User: The target is an invasion associated locus B family protein from Acetobacteraceae.

Target sequence: MLTALAALVAIPALAQQRGGAAQTQPQQQQQPRRLGDFQAWTAAVHQEGGQKVCYAFTRATRTDPAREGVILTVTHRVNGRDQVALSAGYAYPRNAAVTVAVGQTQIPFYTGGNSAFARDGRAAVAAFRGGLTATARGPRAGGRGTATDTFSLSGFSAAYEAISQECPAGRR

Starting nanobody, numbered sequentially along the chain: QVQLVESGGGLVQPRGSLRLSCAASGFTSFVLYMSWYRQAPGKEREMVSTIRWDDGRKNYSDSVKGRFTISRDNAKNTVYLHMNSLKPEDTAVYYCNAIYVFKNPWGQGTQVTVSS

In silico complex, binder last:
Amino acid sequence: MLTALAALVAIPALAQQRGGAAQTQPQQQQQPRRLGDFQAWTAAVHQEGGQKVCYAFTRATRTDPAREGVILTVTHRVNGRDQVALSAGYAYPRNAAVTVAVGQTQIPFYTGGNSAFARDGRAAVAAFRGGLTATARGPRAGGRGTATDTFSLSGFSAAYEAISQECPAGRR
Amino acid sequence: QVQLVESGGGLVQPRGSLRLSCAASGFTSFVLYMSWYRQAPGKEREMVSTIRWDDGRKNYSDSVKGRFTISRDNAKNTVYLHMNSLKPEDTAVYYCNAIYVFKNPWGQGTQVTVSS
Repeated sequence: MLTALAALVAIPALAQQRGGAAQTQPQQQQQPRRLGDFQAWTAAVHQEGGQKVCYAFTRATRTDPAREGVILTVTHRVNGRDQVALSAGYAYPRNAAVTVAVGQTQIPFYTGGNSAFARDGRAAVAAFRGGLTATARGPRAGGRGTATDTFSLSGFSAAYEAISQECPAGRR
Repeated sequence: QVQLVESGGGLVQPRGSLRLSCAASGFTSFVLYMSWYRQAPGKEREMVSTIRWDDGRKNYSDSVKGRFTISRDNAKNTVYLHMNSLKPEDTAVYYCNAIYVFKNPWGQGTQVTVSS
């Protein structure tokens, strides 16, 4: 099942070694693979250092302040599952606290740079599976005022199942 | 690593046109947006145009609307900025930026100079 991407490799006619030629270009031909689009969510897989990384992501449906690049992602890596991250589209103030709410459930996130990370990714995933909308709240750039960003959870459960099937829990 | 390489900058007369290109290589995850920013001497870097990669939805700053057009070639992972009706105030270093799921790399920039 390992792919021979010979169609993507322009090899001179005089030196055709399939075993050797595969070592020449394999990494630049490694593209992320879409597992599916599930309403608001996209599930995908790619390789990181020869290890699968599976992720489901969605863009914010509303942002306040208005801005692009606000993304909610759930990732399965070999070294950690249910890694939940928010890309905020700006740098958070130092020691910012971010909360993502799903109905009555409040999920605390810690921040680093332009990102916030769920303190308990399993709890975040459970909340996302049971909800319709996730709302992230945290300080704006510079620390004055609140940024409020809204995400649809429509299709999250299906996207999460897709990444979990592609990247199953390992031997634990 | 993802690398962004800009090209197409140069010296152009007022009311002239240029086409900038930005090619992305070294993919790790899906690209979600590609954008052009610019920075004139003594000024802060500002957004010029953004394209949403999956559906091609475009956004422009007020200062370039009607004069600049962003476009993409998905097969080449390349974004273009077609700049028409250029003015001296468009003189700047133009930077390519991409938002990937896990990374937001910047290119090194290409100089555009509009002089009479």

Reply: All structures and binding effects discussed here are computed predictions, with nothing measured.

User: What does F102→D do to the nanobody?

Reply: The mutant ranks far lower than the starting design. F102, in CDR3, rests against the target's H46, Y55 and T75, and with aspartate there the binder has no reliable predicted placement. Those strand residues probably need the cover of a broad ring, which a short, charged side chain cannot give.

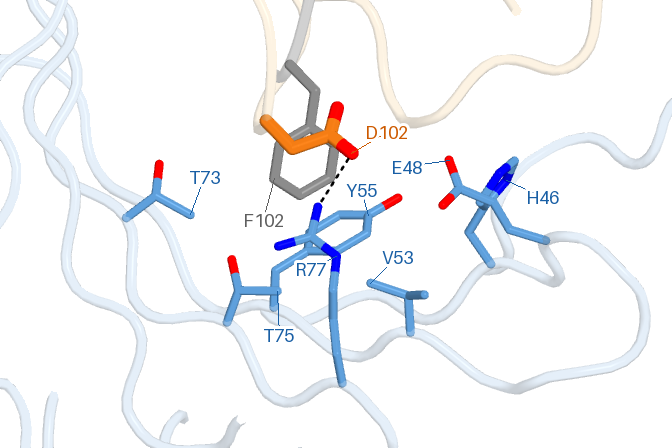
F102→D beside target H46, Y55 and T75, with the old side chain gray, the new one orange and target residues blue. These views use one predicted model apiece and draw its polar contacts as dashes; the discussion ignores those that don't recur across predictions.

User: How about Y33→P?

Reply: This is expected to be a much weaker binder. Y33, in CDR1, hydrogen-bonds to target R59 and E68 and lies against both, as well as G69. With proline, the complex cannot be modelled with confidence. Proline lacks tyrosine's reach and hydroxyl, and it may also distort the backbone.

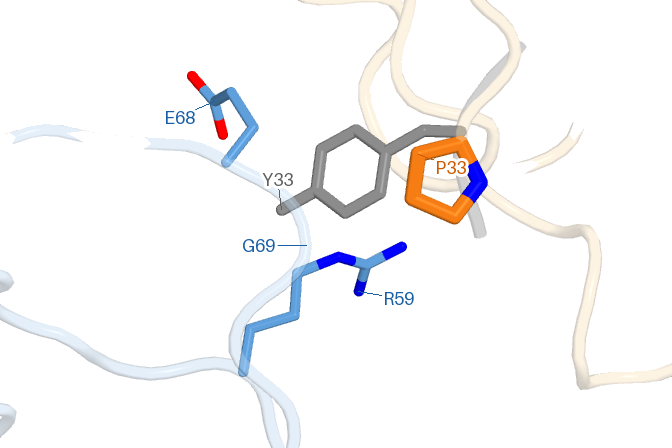
Y33→P, overlaid on the earlier design's pose, with target R59, E68 and G69.

User: What happens with F27→P + D54→E?

Reply: The pair ranks far higher and becomes the incumbent. In CDR1, F27 lay against target Q31, whereas proline only grazes target Q27 and Q30. In CDR2, the longer E54 keeps the salt bridge that aspartate made with target R59.

The binder also shifts on the target. Its Y33 gains contact with target I71, and its framework Y37 meets target Y90 and A91. Meanwhile, binder F30 leaves target R34, and binder L32 loses its packing and backbone hydrogen bond with target R59. The benefit may come from this new seating, but neither mutation can be credited alone.

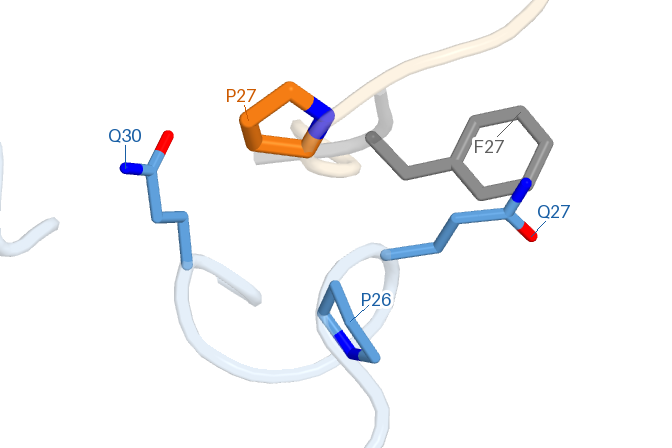
F27→P, with the old binder overlaid on the new pose, near target P26, Q27 and Q30.

User: With those two carried forward, what does Y33→R do?

Reply: It is expected to reduce affinity sharply. In the incumbent, Y33 hydrogen-bonds to target R59 and sits against E68, G69 and I71, while the arginine mutant finds no dependable pose. Arginine might seem a match for E68, but it would bring positive charge close to R59. As with proline, losing the ring and hydroxyl is a plausible cause.

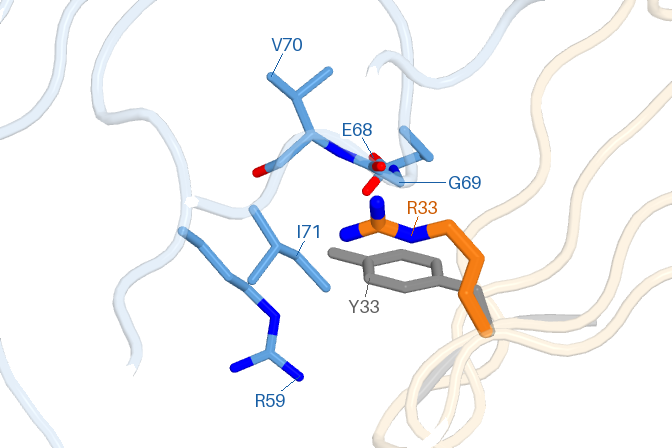
Y33→R, overlaid on the earlier design's pose, with target R59, E68, G69 and I71.

User: And T28→A?

Reply: The mutant falls far below the incumbent in rank. T28, in CDR1, leans on target Q31, but alanine only brushes Q31 and P32, and the binder moves. Binder F30 picks up target R33 and R34, and binder N59 gains a hydrogen bond to target E68. However, binder Y33 loses its hydrogen bond to target R59 and its contact with I71, and binder Y37 leaves target Y90. Threonine may matter mostly by supporting the incumbent's orientation.

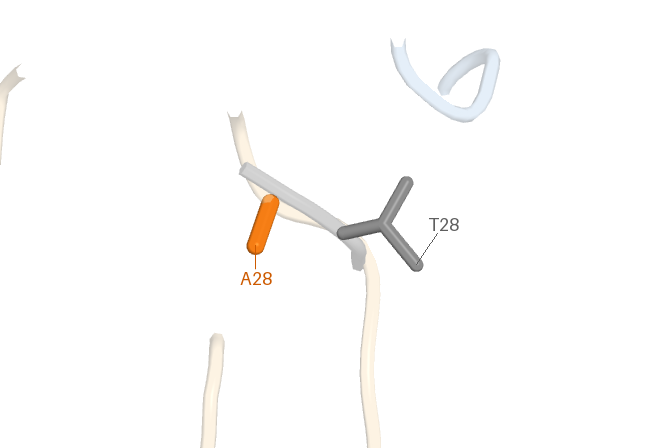
T28→A, with the old binder overlaid on the new pose and no target residue near enough to draw.

User: What is the effect of N104→Y?

Reply: A much weaker binder is expected. N104, in CDR3, hydrogen-bonds to target S87, N114 and S115, and the tyrosine mutant has no convincing placement. Asparagine's compact amide both donates and accepts hydrogen bonds, a role that a bulky ring probably cannot fill in this polar cluster.

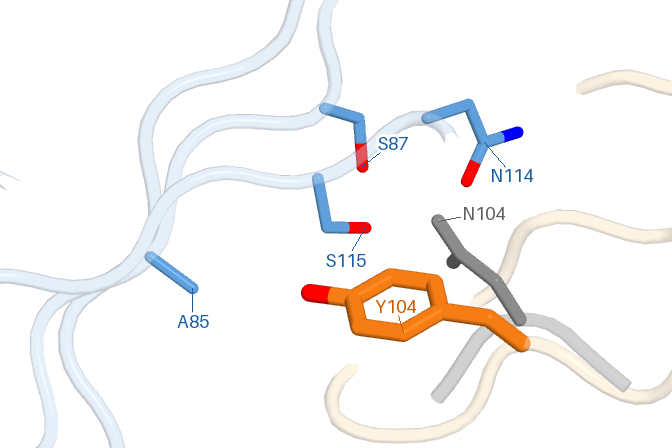
N104→Y, overlaid on the earlier design's pose, with target S87, N114 and S115.

User: How does L32→A + N97→F fare?

Reply: Together they rank far lower than the incumbent. L32, in CDR1, makes hydrophobic contact with target F57 and I71, and N97, in CDR3, hydrogen-bonds to target N114. The mutant's position on the target is uncertain. Alanine could leave a gap and phenylalanine cannot make that hydrogen bond, so either or both may be responsible.

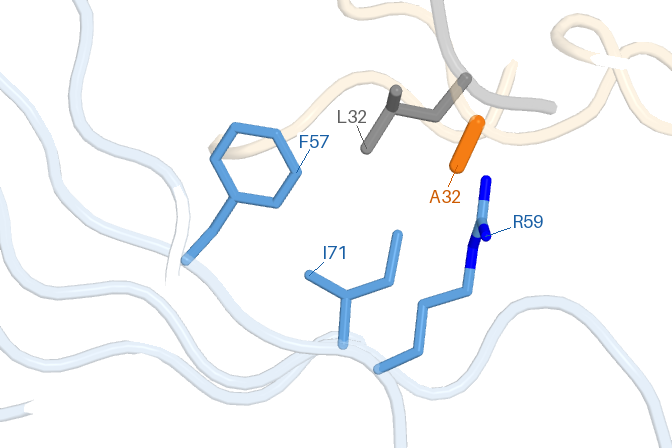
L32→A with target F57, R59 and I71.

User: What about N104→D?

Reply: Affinity is expected to drop steeply. The incumbent's hydrogen bonds to target S87, N114 and S115 give way to a complex that cannot be modelled reliably. Aspartate is nearly the same shape as asparagine, but it is charged and its side chain only accepts hydrogen bonds. This suggests that the right size is not enough here.

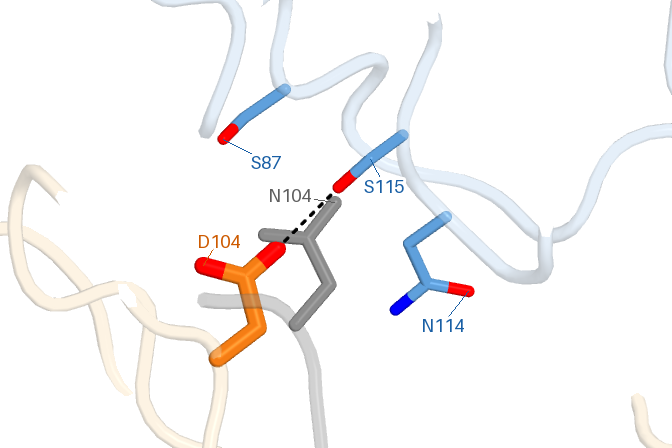
N104→D with target S87, N114 and S115.

User: And N104→M?

Reply: Methionine also ranks far lower, with no trustworthy pose. It is neutral and flexible, yet poorly suited to hydrogen bonding with target S87, N114 and S115. What tyrosine, aspartate and methionine all lack is the amide, which points to that group as the requirement.

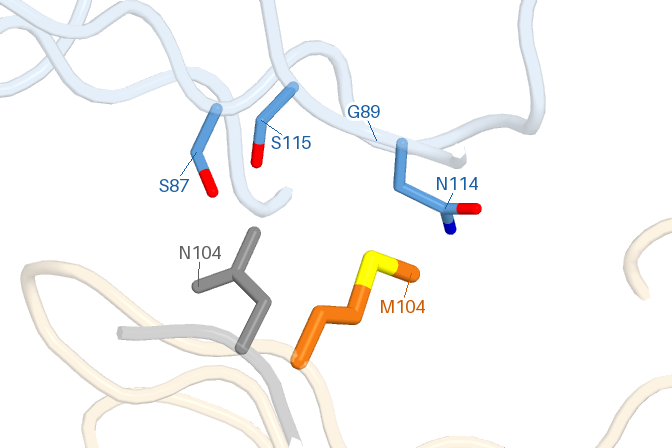
N104→M with target S87, G89, N114 and S115.

User: What does S29→M do?

Reply: It is expected to make the binder much weaker. S29, in CDR1, only skims target Q30, Q31 and P32, yet with methionine the prediction settles on no clear placement. Such light contacts do not explain the result. A longer side chain may crowd the site or alter the loop.

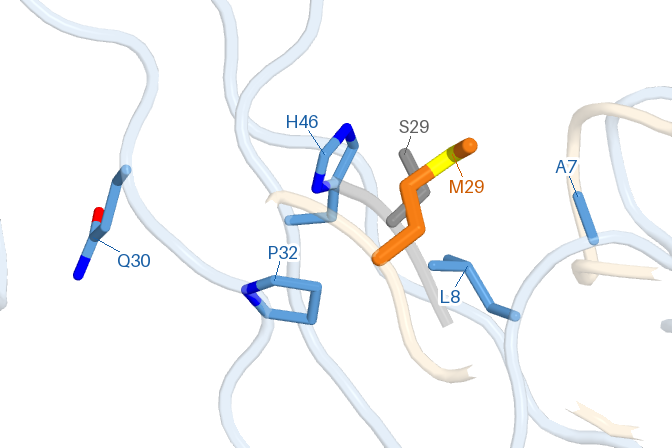
S29→M with nearby target residues, including Q30, P32 and H46.

User: How does N59→Q + N104→L compare?

Reply: This mutant ranks well below the incumbent, by a large margin. Binder N59, in CDR2, touches target R67 and E68 and hydrogen-bonds to the E68 backbone. Glutamine keeps that bond and the R67 contact but no longer packs against E68. At 104, leucine trades the hydrogen bonds to target S87, N114 and S115 for glancing contact. Elsewhere, binder Y33 gains a hydrogen bond to target E68, while binder T50 loses touch with it. Given the other mutants at 104, leucine is the likelier cause, though glutamine's effect is not isolated.

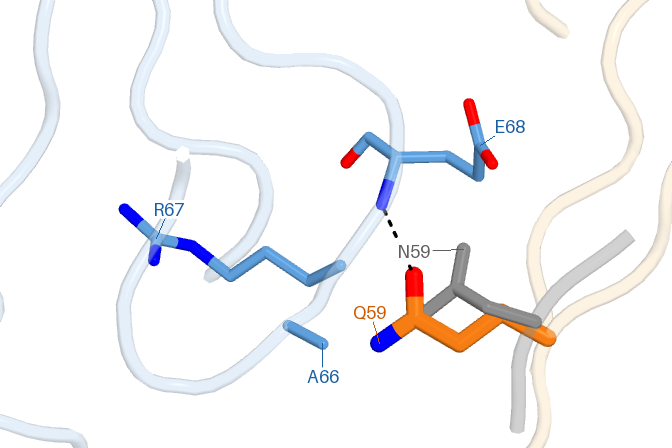
N59→Q with target A66, R67 and E68.

User: What comes of F30→Y + Y33→H?

Reply: The combination is expected to reduce affinity greatly. Binder F30, in CDR1, rests on target P32, and binder Y33 hydrogen-bonds to target R59 while covering E68, G69 and I71. With both changed, no pose is predicted with assurance. Histidine's shorter reach would fit the earlier losses at 33, but the added hydroxyl at 30 could also contribute.

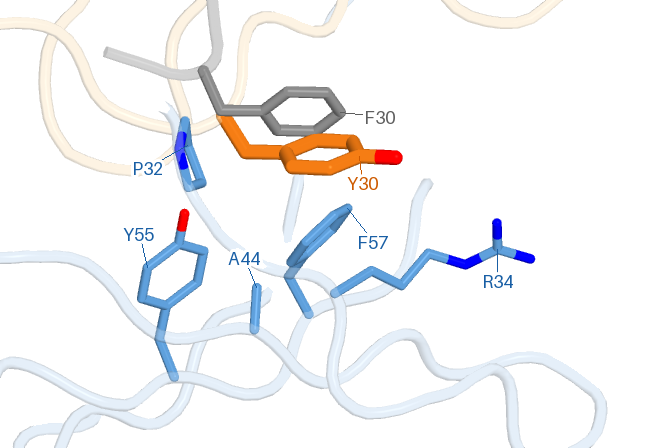
F30→Y with target P32, R34, Y55 and F57.

User: What about V101→P?

Reply: A much stronger binder is expected, and this mutant becomes the incumbent. V101, in CDR3, packs against target Y55, F57 and T73 and makes a backbone hydrogen bond to T73. Proline keeps both aromatic contacts and the hydrogen bond but gives up the T73 packing. The salt bridge from binder E54 to target R59 also disappears.

These contact changes do not explain the gain. Proline restricts the backbone and often sits well against aromatic rings, so it may hold CDR3 in a shape that suits this surface.

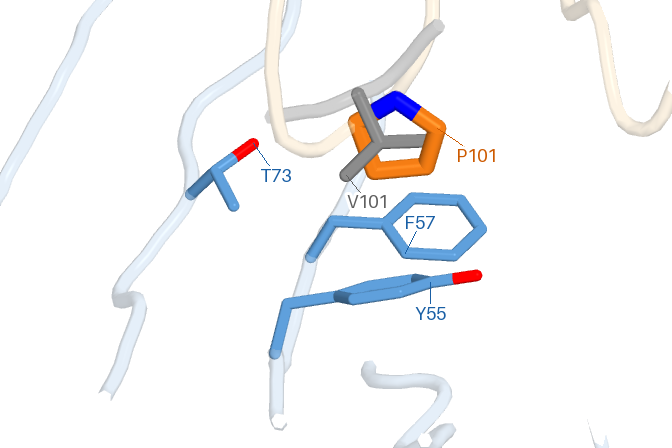
V101→P with target Y55, F57 and T73.

User: Keeping P101, what does F30→V do?

Reply: The mutant ranks lower. In this incumbent, binder F30 reaches target P32, Y55 and F57, whereas valine touches only P32. Binder T50 also loses contact with target E68. Valine is hydrophobic but appears too short to reach the two aromatic rings.

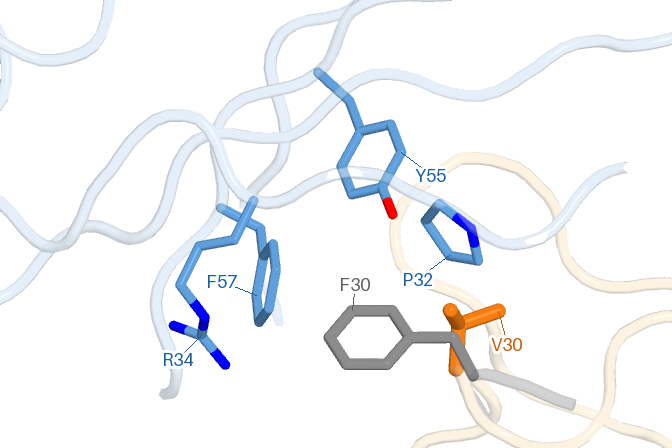
F30→V with target P32, R34, Y55 and F57.

User: And N97→H?

Reply: Histidine is expected to reduce affinity by a lot. Binder N97 hydrogen-bonds to target N114, which histidine hardly contacts. The salt bridge from binder E54 to target R59 returns, but binder Y37 leaves target A91, binder T50 leaves target E68, and binder N59 loses its bond to the E68 backbone. A larger ring at 97, here as possibly with phenylalanine, seems to unsettle the fit.

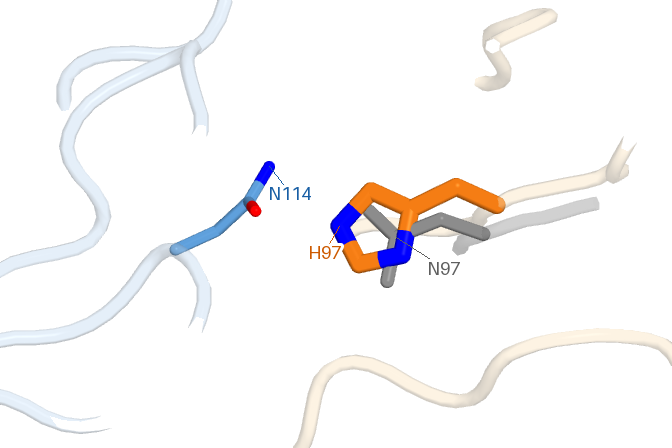
N97→H with target N114.

User: Which design is best overall?

Reply: The one carrying F27→P + D54→E + V101→P. It ranks far higher than the start, and its interface is predicted with confidence.

Its sequence: QVQLVESGGGLVQPRGSLRLSCAASGPTSFVLYMSWYRQAPGKEREMVSTIRWEDGRKNYSDSVKGRFTISRDNAKNTVYLHMNSLKPEDTAVYYCNAIYPFKNPWGQGTQVTVSS

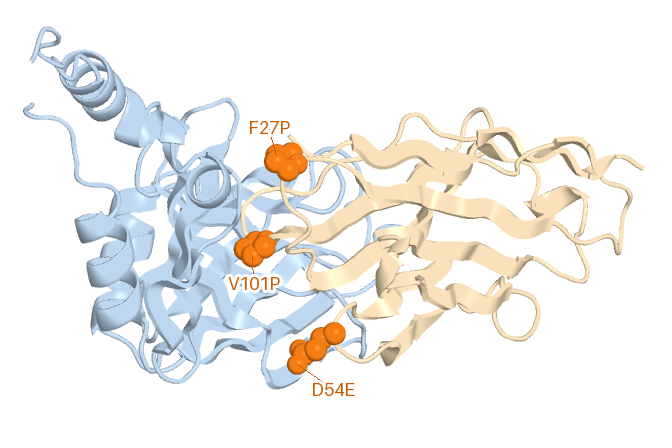
The whole final complex, with the target pale blue, the binder pale orange and side chains that differ from the start as orange spheres.

User: What does this target want from a binder?

Reply: The predictions favor hydrophobic cover for the target's strand residues H46, Y55, F57 and I71. The binder supplies it with phenylalanines at 30 and 102, leucine at 32 and proline at 101. They also favor tyrosine at binder position 33, which hydrogen-bonds to target R59 while lying across E68, G69 and I71.

Around target N114, the preference is for small, neutral amides: binder N97 bonds to N114, and binder N104 to S87, N114 and S115. Framework Y37 adds hydrogen bonds to target N114 and the Y90 backbone. Binder R57 and K103 form salt bridges with target E68 and E48, respectively, though neither is tested by mutation. The bridge from binder E54 to target R59 appears dispensable, and P27 and E54 are supported only as a pair.

The predictions argue against replacing the binder's N97, N104 or Y33, shrinking its F30, or putting aspartate at 102. They also favor keeping its T28 and S29, where mutations cost far more than the modest contacts would suggest.